Interviewer: The target is the probable cyclic pyranopterin monophosphate synthase from Methanosarcina acetivorans.

Target sequence: MIFVEKSFTHIEADRARMVDISEKNNVLRMARAAGEIVLSAETMEKIRTGTVEKGNVFATARVAAVLAVKKTPETIPMCHQIPITGIDVDLEIGKDSVSAVVEVRTVGKTGVEMEALTGVSVALLTVWDMVKSAEKDETGNYPHTLIRNIRVLEKLKG

Starting minibinder sequence: DEDEEYKRFFLRLFKMMKEVLERDGGNSDFVRELKEAFRELLESYIKRFPDDSELREEVEEVLSR

Here is the predicted structure of the unmutated complex.
Amino acid sequence: MIFVEKSFTHIEADRARMVDISEKNNVLRMARAAGEIVLSAETMEKIRTGTVEKGNVFATARVAAVLAVKKTPETIPMCHQIPITGIDVDLEIGKDSVSAVVEVRTVGKTGVEMEALTGVSVALLTVWDMVKSAEKDETGNYPHTLIRNIRVLEKLKG
Amino acid sequence: DEDEEYKRFFLRLFKMMKEVLERDGGNSDFVRELKEAFRELLESYIKRFPDDSELREEVEEVLSR
Repeated sequence: MIFVEKSFTHIEADRARMVDISEKNNVLRMARAAGEIVLSAETMEKIRTGTVEKGNVFATARVAAVLAVKKTPETIPMCHQIPITGIDVDLEIGKDSVSAVVEVRTVGKTGVEMEALTGVSVALLTVWDMVKSAEKDETGNYPHTLIRNIRVLEKLKG
Repeated sequence: DEDEEYKRFFLRLFKMMKEVLERDGGNSDFVRELKEAFRELLESYIKRFPDDSELREEVEEVLSR
């Protein structure tokens, strides 16, 4: 038993752990994040009718979000460069808000929730920047505009 | 001038998109999402500046790659 059995058991365990580590390191990973920006009725109407002076709000926010996801290592210093394979950005008009949902996918060693959160944050900030003239009051402040509920909805590790 | 601000903003996004596509381009799903969104921006740009055919053609070439 003693020497030979422990040697084989140890080698078998080490080999199994090496395989497990390799499979963990080469899996699909996904994260989905969401958030919303609360806007005035005037601004919501401008978005619905496509009359925002600075242009197409949702298309701009989608482009900005994708670019921000790809540039996350440049804005969040502790994030590593990740080989992102998929990004989906969904913006929806609600009653008094615009919601954003960003899904990011990779095959890699780390999760992508920071990328998804970055995409949501930039999408919503882009909406704000494009509509800020309609959101300001006479003092230049934003009495009703706010971003809220930025959070990770789901993480999956294949 | 609102028109000049619009054009400058559009061009900045176009440059950023080109840099990302050159660095990371290919047949990834994010490229599809980026190009689809930018095509919507281009359509809005054309409605506002219908005579800017040179920029339109440049953008369309990049989107068709």

Designer: All structures and binding outcomes here are computed predictions, not measurements.

Interviewer: The first round changes the binder's Leu13 to Val, Met17 to Ala and Phe38 to Met. What happens?

Designer: The combination is predicted to be advantageous and becomes the best design so far. In the binder's first helix, Leu13 only grazes the target, whereas Val13 settles against target Val63. Ala17 stays peripheral, and Met38, in the second helix, keeps the contact with target Val63. Trimmer or more flexible side chains may fit this hydrophobic patch better, though no single replacement can take the credit.

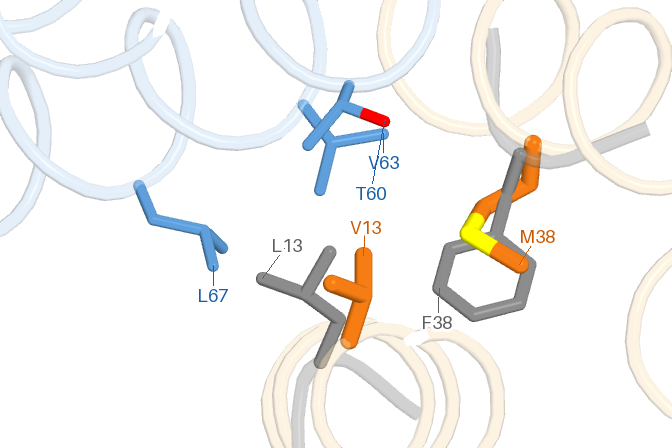
Leu13 to Val and Phe38 to Met near target Thr60, Val63 and Leu67, with old side chains gray, new ones orange and target residues blue. Here and below, any dashes link polar atoms that lie close in one sampled model; the text goes by what most predictions agree on, which may be fewer bonds.

Interviewer: What about Phe9 to Trp, in the first helix?

Designer: That is predicted to be damaging, so Phe9 stays. The larger ring trades a glancing contact with target Lys54 for a firmer one with Thr60, while binder Glu33 loses its hydrogen bond to the backbone of target Val89. The extra bulk may shift how the binder sits.

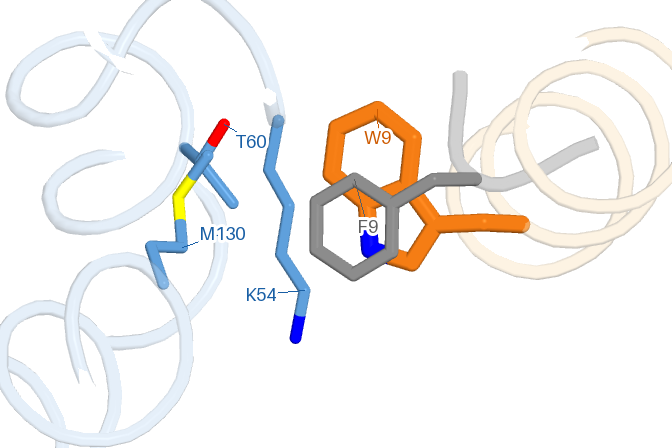
Phe9 to Trp, with target Lys54, Thr60 and Met130.

Interviewer: And Val20 to Leu with Asp24 to Glu?

Designer: This pair is predicted to be advantageous and is carried forward. Both first-helix side chains grow by a carbon. Leu20 keeps the contact with target Leu67 and also reaches Lys70. Glu24 preserves the salt bridge to that lysine and now lies against it too. Lysine offers a greasy stem as well as a charged tip, and the pair plausibly uses both.

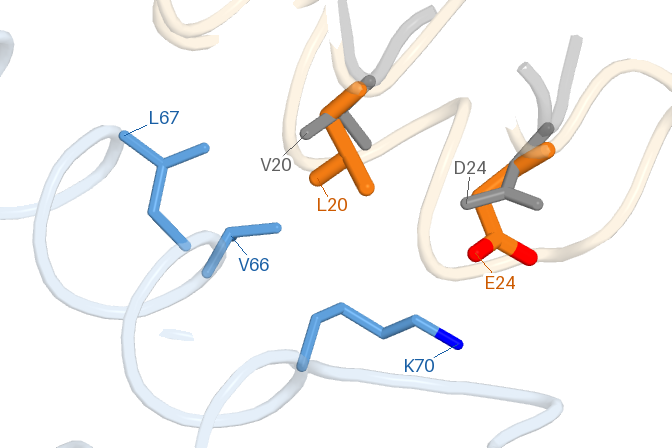
Val20 to Leu and Asp24 to Glu, with target Val66, Leu67 and Lys70.

Interviewer: How do Asp29 to Leu, Glu33 to Asn and Ala37 to Tyr fare?

Designer: They are predicted to be tolerated, with no real gain, and are not kept. Loop position 29 loses its salt bridge to target Arg105, and second-helix position 33 loses its bridge to target Arg62. Tyr37, however, reaches beyond Arg62 to target Val66 and Val89, hydrogen bonding to Asp88 and the Val89 backbone. It may take over some of Glu33's role.

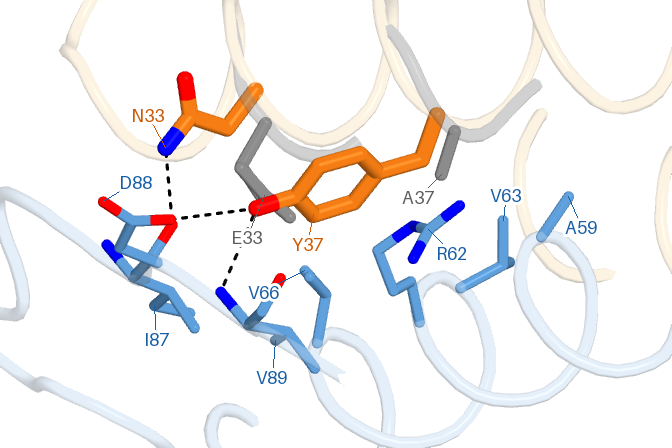
Ala37 to Tyr and Glu33 to Asn, with target residues including Arg62, Val66, Asp88 and Val89.

Interviewer: What does Glu33 to Asp do alone?

Designer: It is predicted to be severely damaging. Glu33 bridges to target Arg62, lies against Val66 and the strand from Ile87 to Val89, and hydrogen bonds to the Val89 backbone. Asp33 loses all that but remains near the like-charged target Asp88. In this setting, the shorter acid seems to keep the repulsion without the rewards, and Glu33 stays.

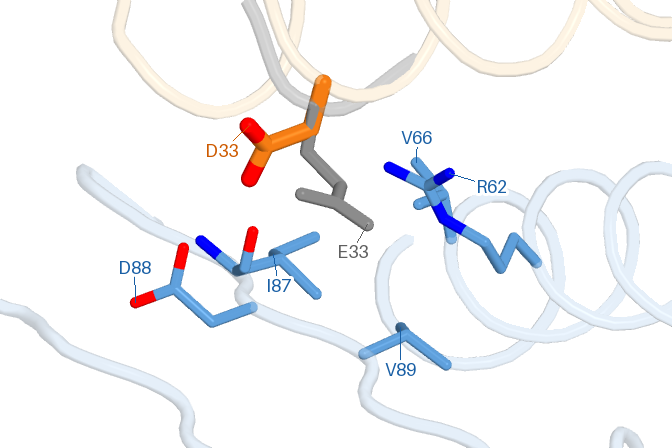
Glu33 to Asp, with target Arg62, Val66, Ile87, Asp88 and Val89.

Interviewer: Farther along that helix, what about Ser44 to Gln?

Designer: The replacement is predicted to be damaging and is dropped. Ser44 hydrogen bonds to Asn56 in a target loop, while Gln44 touches it without bonding. Binder Asp29 and Glu33 also lose hydrogen bonds to the target's backbone. Glutamine is probably too long for this close polar contact.

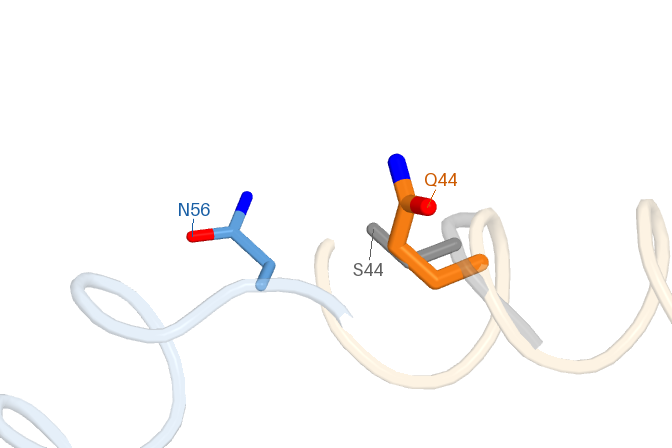
Ser44 to Gln, with target Asn56.

Interviewer: Next come Phe9 to Met, Arg32 to Met and Ala37 to Glu.

Designer: These are predicted to be severely damaging and are discarded. Beforehand, Phe9 touches target Met130, Arg32 forms a salt bridge with target Asp88, and Ala37 sits against target Arg62. Afterward, the binder cannot be placed reliably, so there are no new contacts to explain the result.

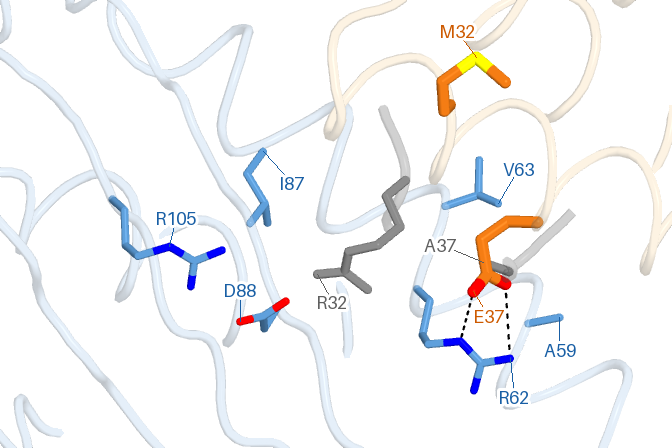
Ala37 to Glu and Arg32 to Met, with target residues including Arg62, Val63, Asp88 and Arg105.

Interviewer: And Leu20 to Asn, Glu24 to Leu and Phe30 to Ile?

Designer: Together they are predicted to be damaging and are set aside. Asn20 no longer reaches target Lys70, and Leu24 touches it but cannot pair with its charge. In the loop, Ile30 contacts target Lys70, Ile84 and Ile87 but loses the backbone hydrogen bond to Thr85. Leaving the lysine among greasy neighbors with no polar partner may be the cost.

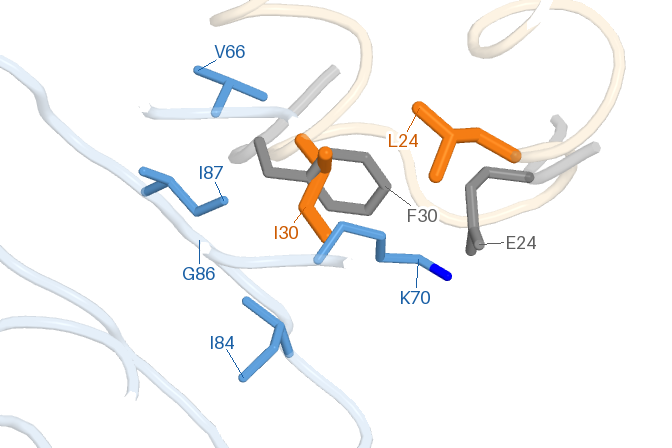
Phe30 to Ile and Glu24 to Leu, with target Val66, Lys70, Ile84, Gly86 and Ile87.

Interviewer: What follows from Asp29 to Glu, Phe30 to Ser and Glu33 to Asp?

Designer: The trio is predicted to be tolerated, leaving the best design so far unchanged. Glu29 loses its bonds to target Thr85 and Arg105, while Ser30 gains a hydrogen bond to target Lys70. Asp33 now manages to bond with target Arg62 and the Val89 backbone, which it fails to do alone. The altered loop may let the shorter acid approach.

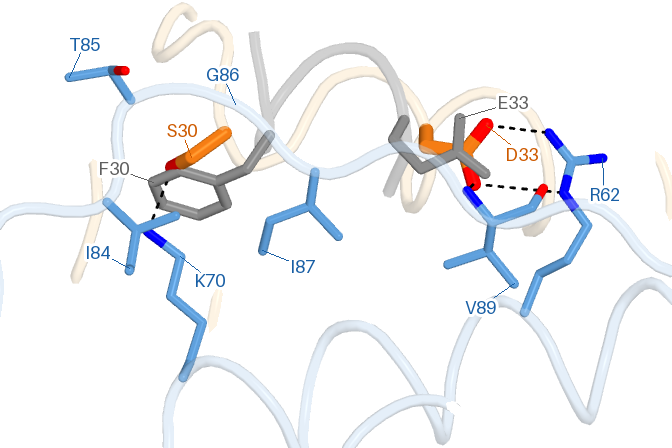
Phe30 to Ser and Glu33 to Asp, with target residues including Arg62, Lys70, Thr85 and Val89.

Interviewer: And Phe30 to Ser by itself?

Designer: This one is predicted to be advantageous and joins the best design so far. The ring's contacts with target Lys70, Gly86 and Ile87 give way to a hydrogen bond with Lys70 and a contact with Thr85. The gain comes even though binder positions 29 and 30 lose their backbone bonds to target Thr85, and Asp29 its bridge to target Arg105. A small polar partner apparently suits the lysine better than a bulky ring.

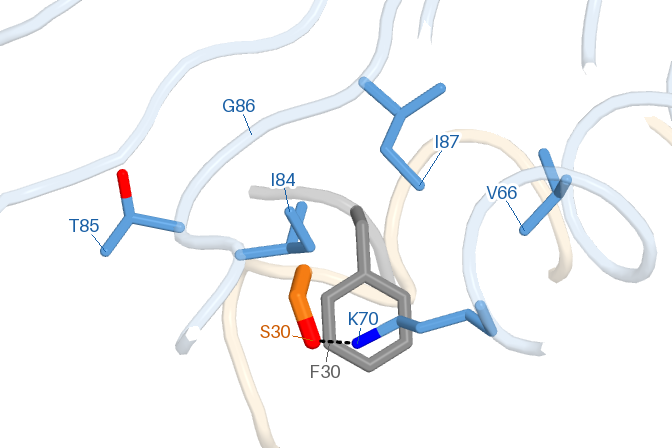
Phe30 to Ser, with target Val66, Lys70, Ile84, Thr85, Gly86 and Ile87.

Interviewer: What about Tyr6 to Glu, Arg32 to Lys and Leu41 to Ile?

Designer: That set is predicted to be damaging and is not adopted. Tyr6, early in the first helix, rests on target Lys54 and Gly55, while Glu6 finds no lasting partner. Lys32 fails to keep arginine's bridge to target Asp88. Ile41 retains target Ala59 and adds Thr60, which may be too little to offset those losses.

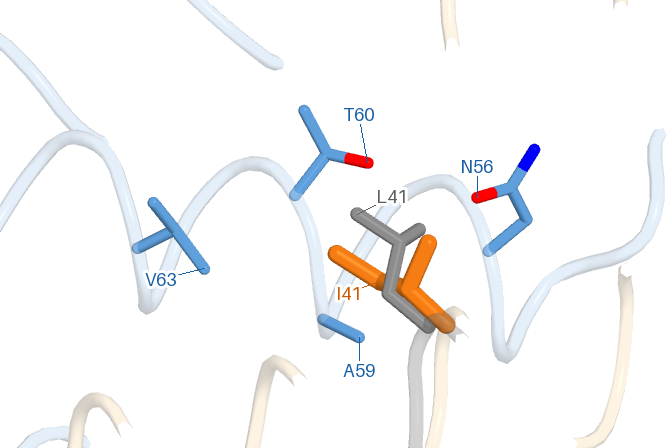
Leu41 to Ile, with target Asn56, Ala59, Thr60 and Val63.

Interviewer: How does Leu20 to Ala fare?

Designer: It is predicted to be tolerated, though without a gain, so Leu20 remains. Alanine lets go of target Lys70 and only brushes Leu67. Meanwhile, binder Leu34 picks up target Leu67, and binder Asp29 regains its bridge to target Arg105. These may compensate, and a large side chain at position 20 looks optional.

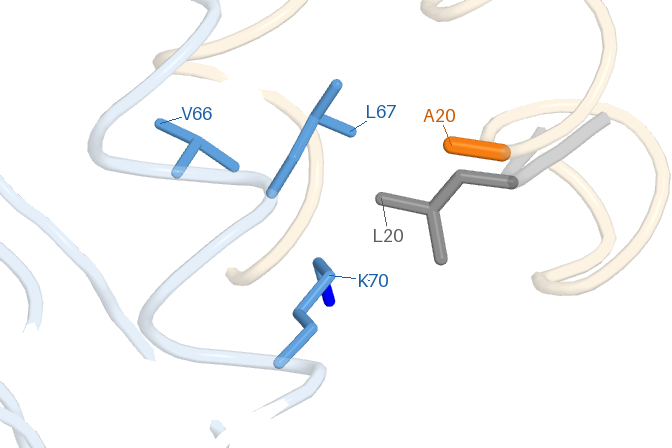
Leu20 to Ala, with target Val66, Leu67 and Lys70.

Interviewer: And Met16 to Ser with Glu36 to Pro?

Designer: The pair is predicted to be severely damaging, and both are dropped. Ser16 gives up most of methionine's contact with target Leu67. Pro36 removes a salt bridge to target Arg62, and binder Glu33 and Ala37 lose hold of that arginine too. Proline lacks a backbone amide hydrogen and may distort the second helix, but its effect cannot be separated from serine's.

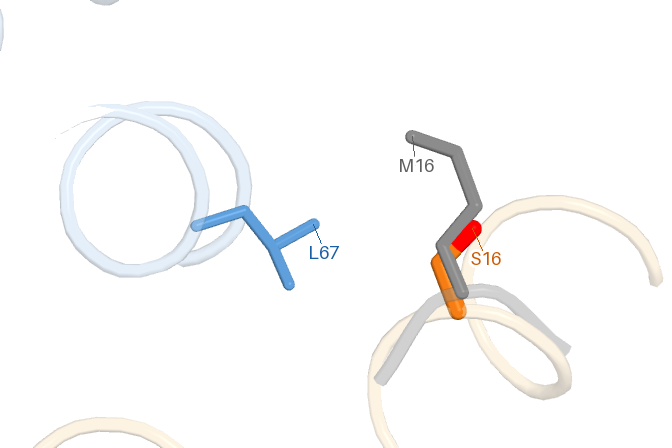
Met16 to Ser, with target Leu67.

Interviewer: What happens with Phe9 to Leu, Leu20 to Arg and Glu24 to Thr?

Designer: All three together are predicted to be tolerated, but are not kept. Leu9 still meets target Lys54, and Arg20 preserves the contacts with target Leu67 and Lys70, presumably through its long stem. Thr24 loses the salt bridge to that lysine, so the bridge seems dispensable here, perhaps because binder Ser30 offers another polar partner.

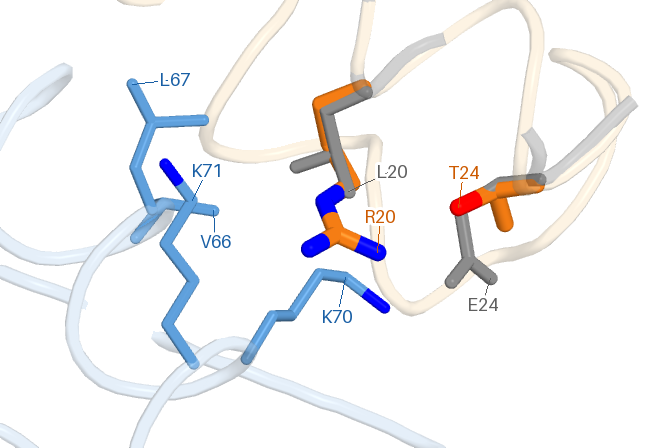
Leu20 to Arg and Glu24 to Thr, with target Val66, Leu67, Lys70 and Lys71.

Interviewer: And Glu5 to Lys with Glu33 to Pro?

Designer: These are predicted to be tolerated, and the best design so far stands. Position 5 loses only a faint contact with target Lys54. Pro33 sits against target Val66 and Ile87, while both it and binder Glu36 lack the bridges to target Arg62. Proline is often accommodated near a helix's start, and it removes a charge beside target Asp88, but the contacts do not fully explain the tolerance.

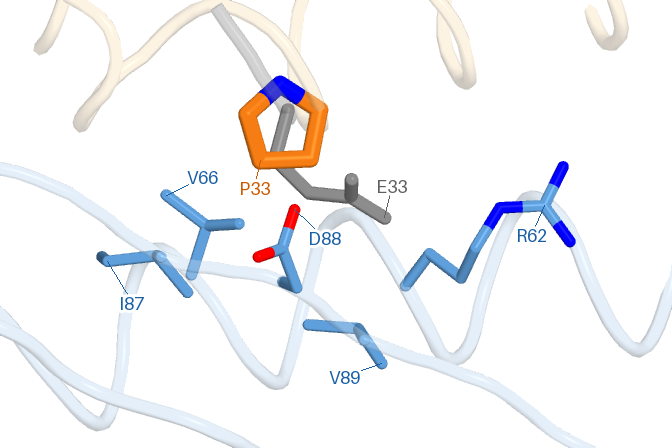
Glu33 to Pro, with target Arg62, Val66, Ile87, Asp88 and Val89.

Interviewer: How about Tyr6 to Gln, Arg32 to Lys and Glu40 to Lys?

Designer: This combination is predicted to be damaging and is left behind. Gln6 abandons target Lys54 and Gly55, and Lys32 again misses target Asp88. In the second helix, Glu40 lies against target Ala59 and bridges to Arg62, whereas Lys40 hardly reaches either. A positive charge is a poor match for arginine, though any of these losses could matter.

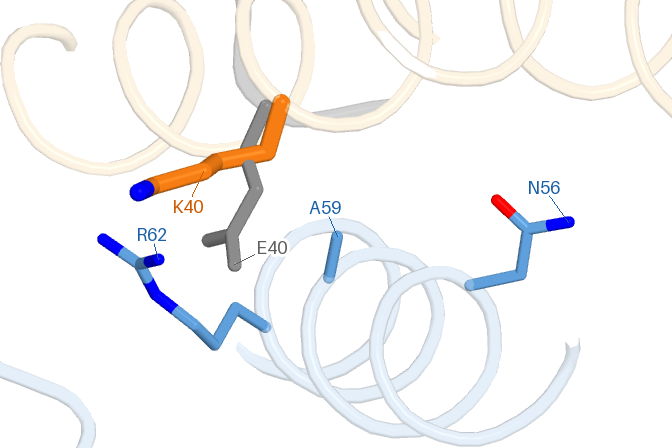
Glu40 to Lys, with target Asn56, Ala59 and Arg62.

Interviewer: What does Glu33 to Leu do?

Designer: It is predicted to be severely damaging, so glutamate stays. Leucine keeps the contacts with target Val66, Asp88 and Val89 but cannot bridge to Arg62, which also slips from binder Glu36 and Ala37. Since the proline design copes without those bridges, charge alone is not the explanation. Leucine's shape may also unsettle the helix's seating.

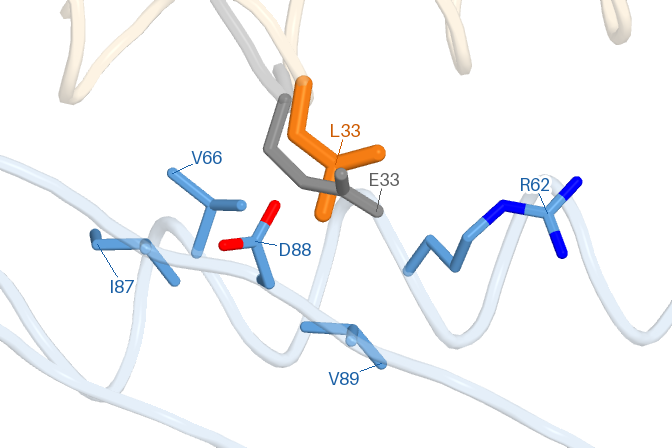
Glu33 to Leu, with target Arg62, Val66, Ile87, Asp88 and Val89.

Interviewer: And Met16 to Glu with Val31 to Ser?

Designer: The two are predicted to be damaging and are not retained. Glu16 exchanges the hydrophobic contact with target Leu67 for a salt bridge to Lys71. Loop position 31 only skims target Lys70 either way. An exposed ion pair may be poor payment for uncovering leucine, though Ser31 could also affect the binder's fold.

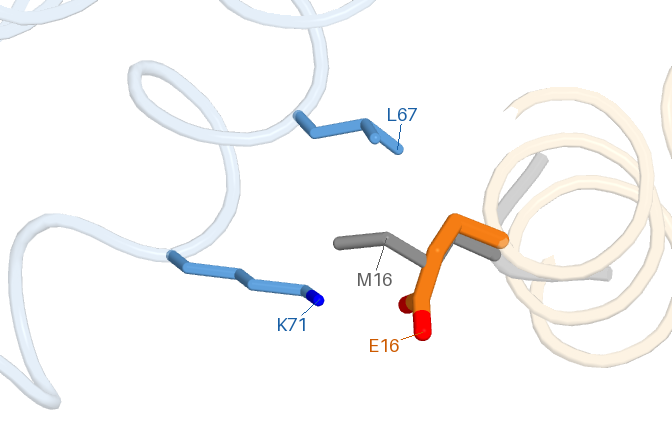
Met16 to Glu, with target Leu67 and Lys71.

Interviewer: What about Glu24 to Leu, Glu36 to Asp and Leu41 to Met?

Designer: They are predicted to be severely damaging, and none is kept. Leu24 touches target Lys70 without a salt bridge, and the shorter Asp36 scarcely reaches target Arg62. Met41 keeps target Ala59 and adds Thr60. Losing two ion pairs at once is a plausible cause, though the individual effects are unresolved.

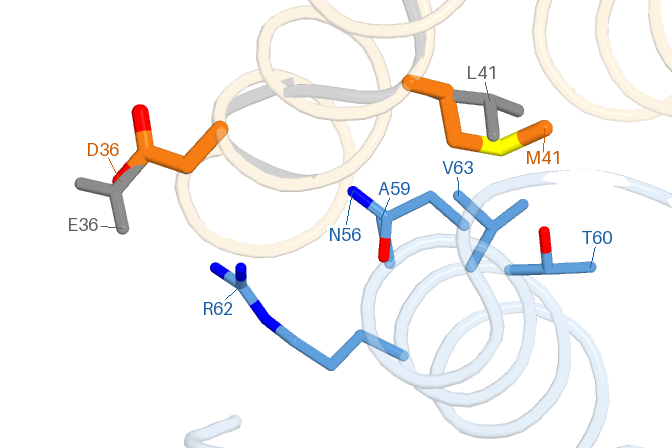
Leu41 to Met and Glu36 to Asp, with target Asn56, Ala59, Thr60, Arg62 and Val63.

Interviewer: Which design is best overall?

Designer: The one combining Leu13 to Val, Met17 to Ala, Val20 to Leu, Asp24 to Glu, Phe30 to Ser and Phe38 to Met. It is predicted to bind far better than the start, with a confidently modelled interface.

Its sequence is: DEDEEYKRFFLRVFKMAKELLEREGGNSDSVRELKEAMRELLESYIKRFPDDSELREEVEEVLSR

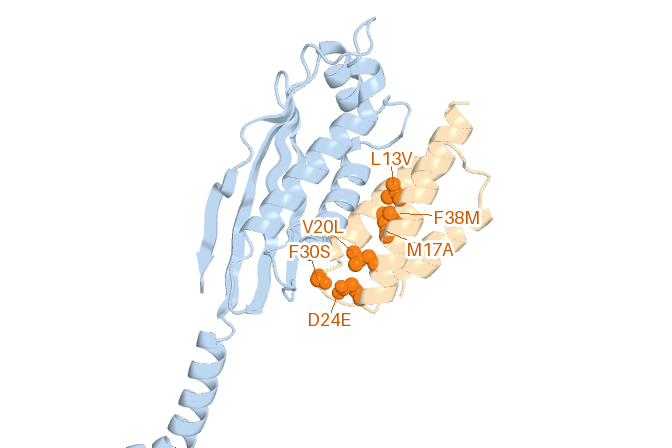
The whole final complex, with the target pale blue, the binder pale orange and side chains that differ from the start as orange spheres.

Interviewer: So what does this target want from a binder?

Designer: The predictions favor hydrophobic cover for target Val63, Val66 and Leu67, supplied by binder Val13, Met16, Leu34 and Met38, with Leu41 on target Ala59. They favor glutamates at binder positions 33, 36 and 40 around target Arg62, and a small polar Ser30 beside target Lys70, supported by Glu24. Binder Ser44 suits target Asn56. Tyr6 against the target's Lys54 loop and Arg32 opposite target Asp88 also look worth keeping, although their evidence comes from combined replacements. Position 20 is more forgiving.

The predictions argue against tryptophan at binder position 9, glutamine at 44, and a lone change to aspartate or leucine at 33. More tentatively, they disfavor polar residues at 16, leucine at 24, proline or aspartate at 36, and lysine at 32 or 40.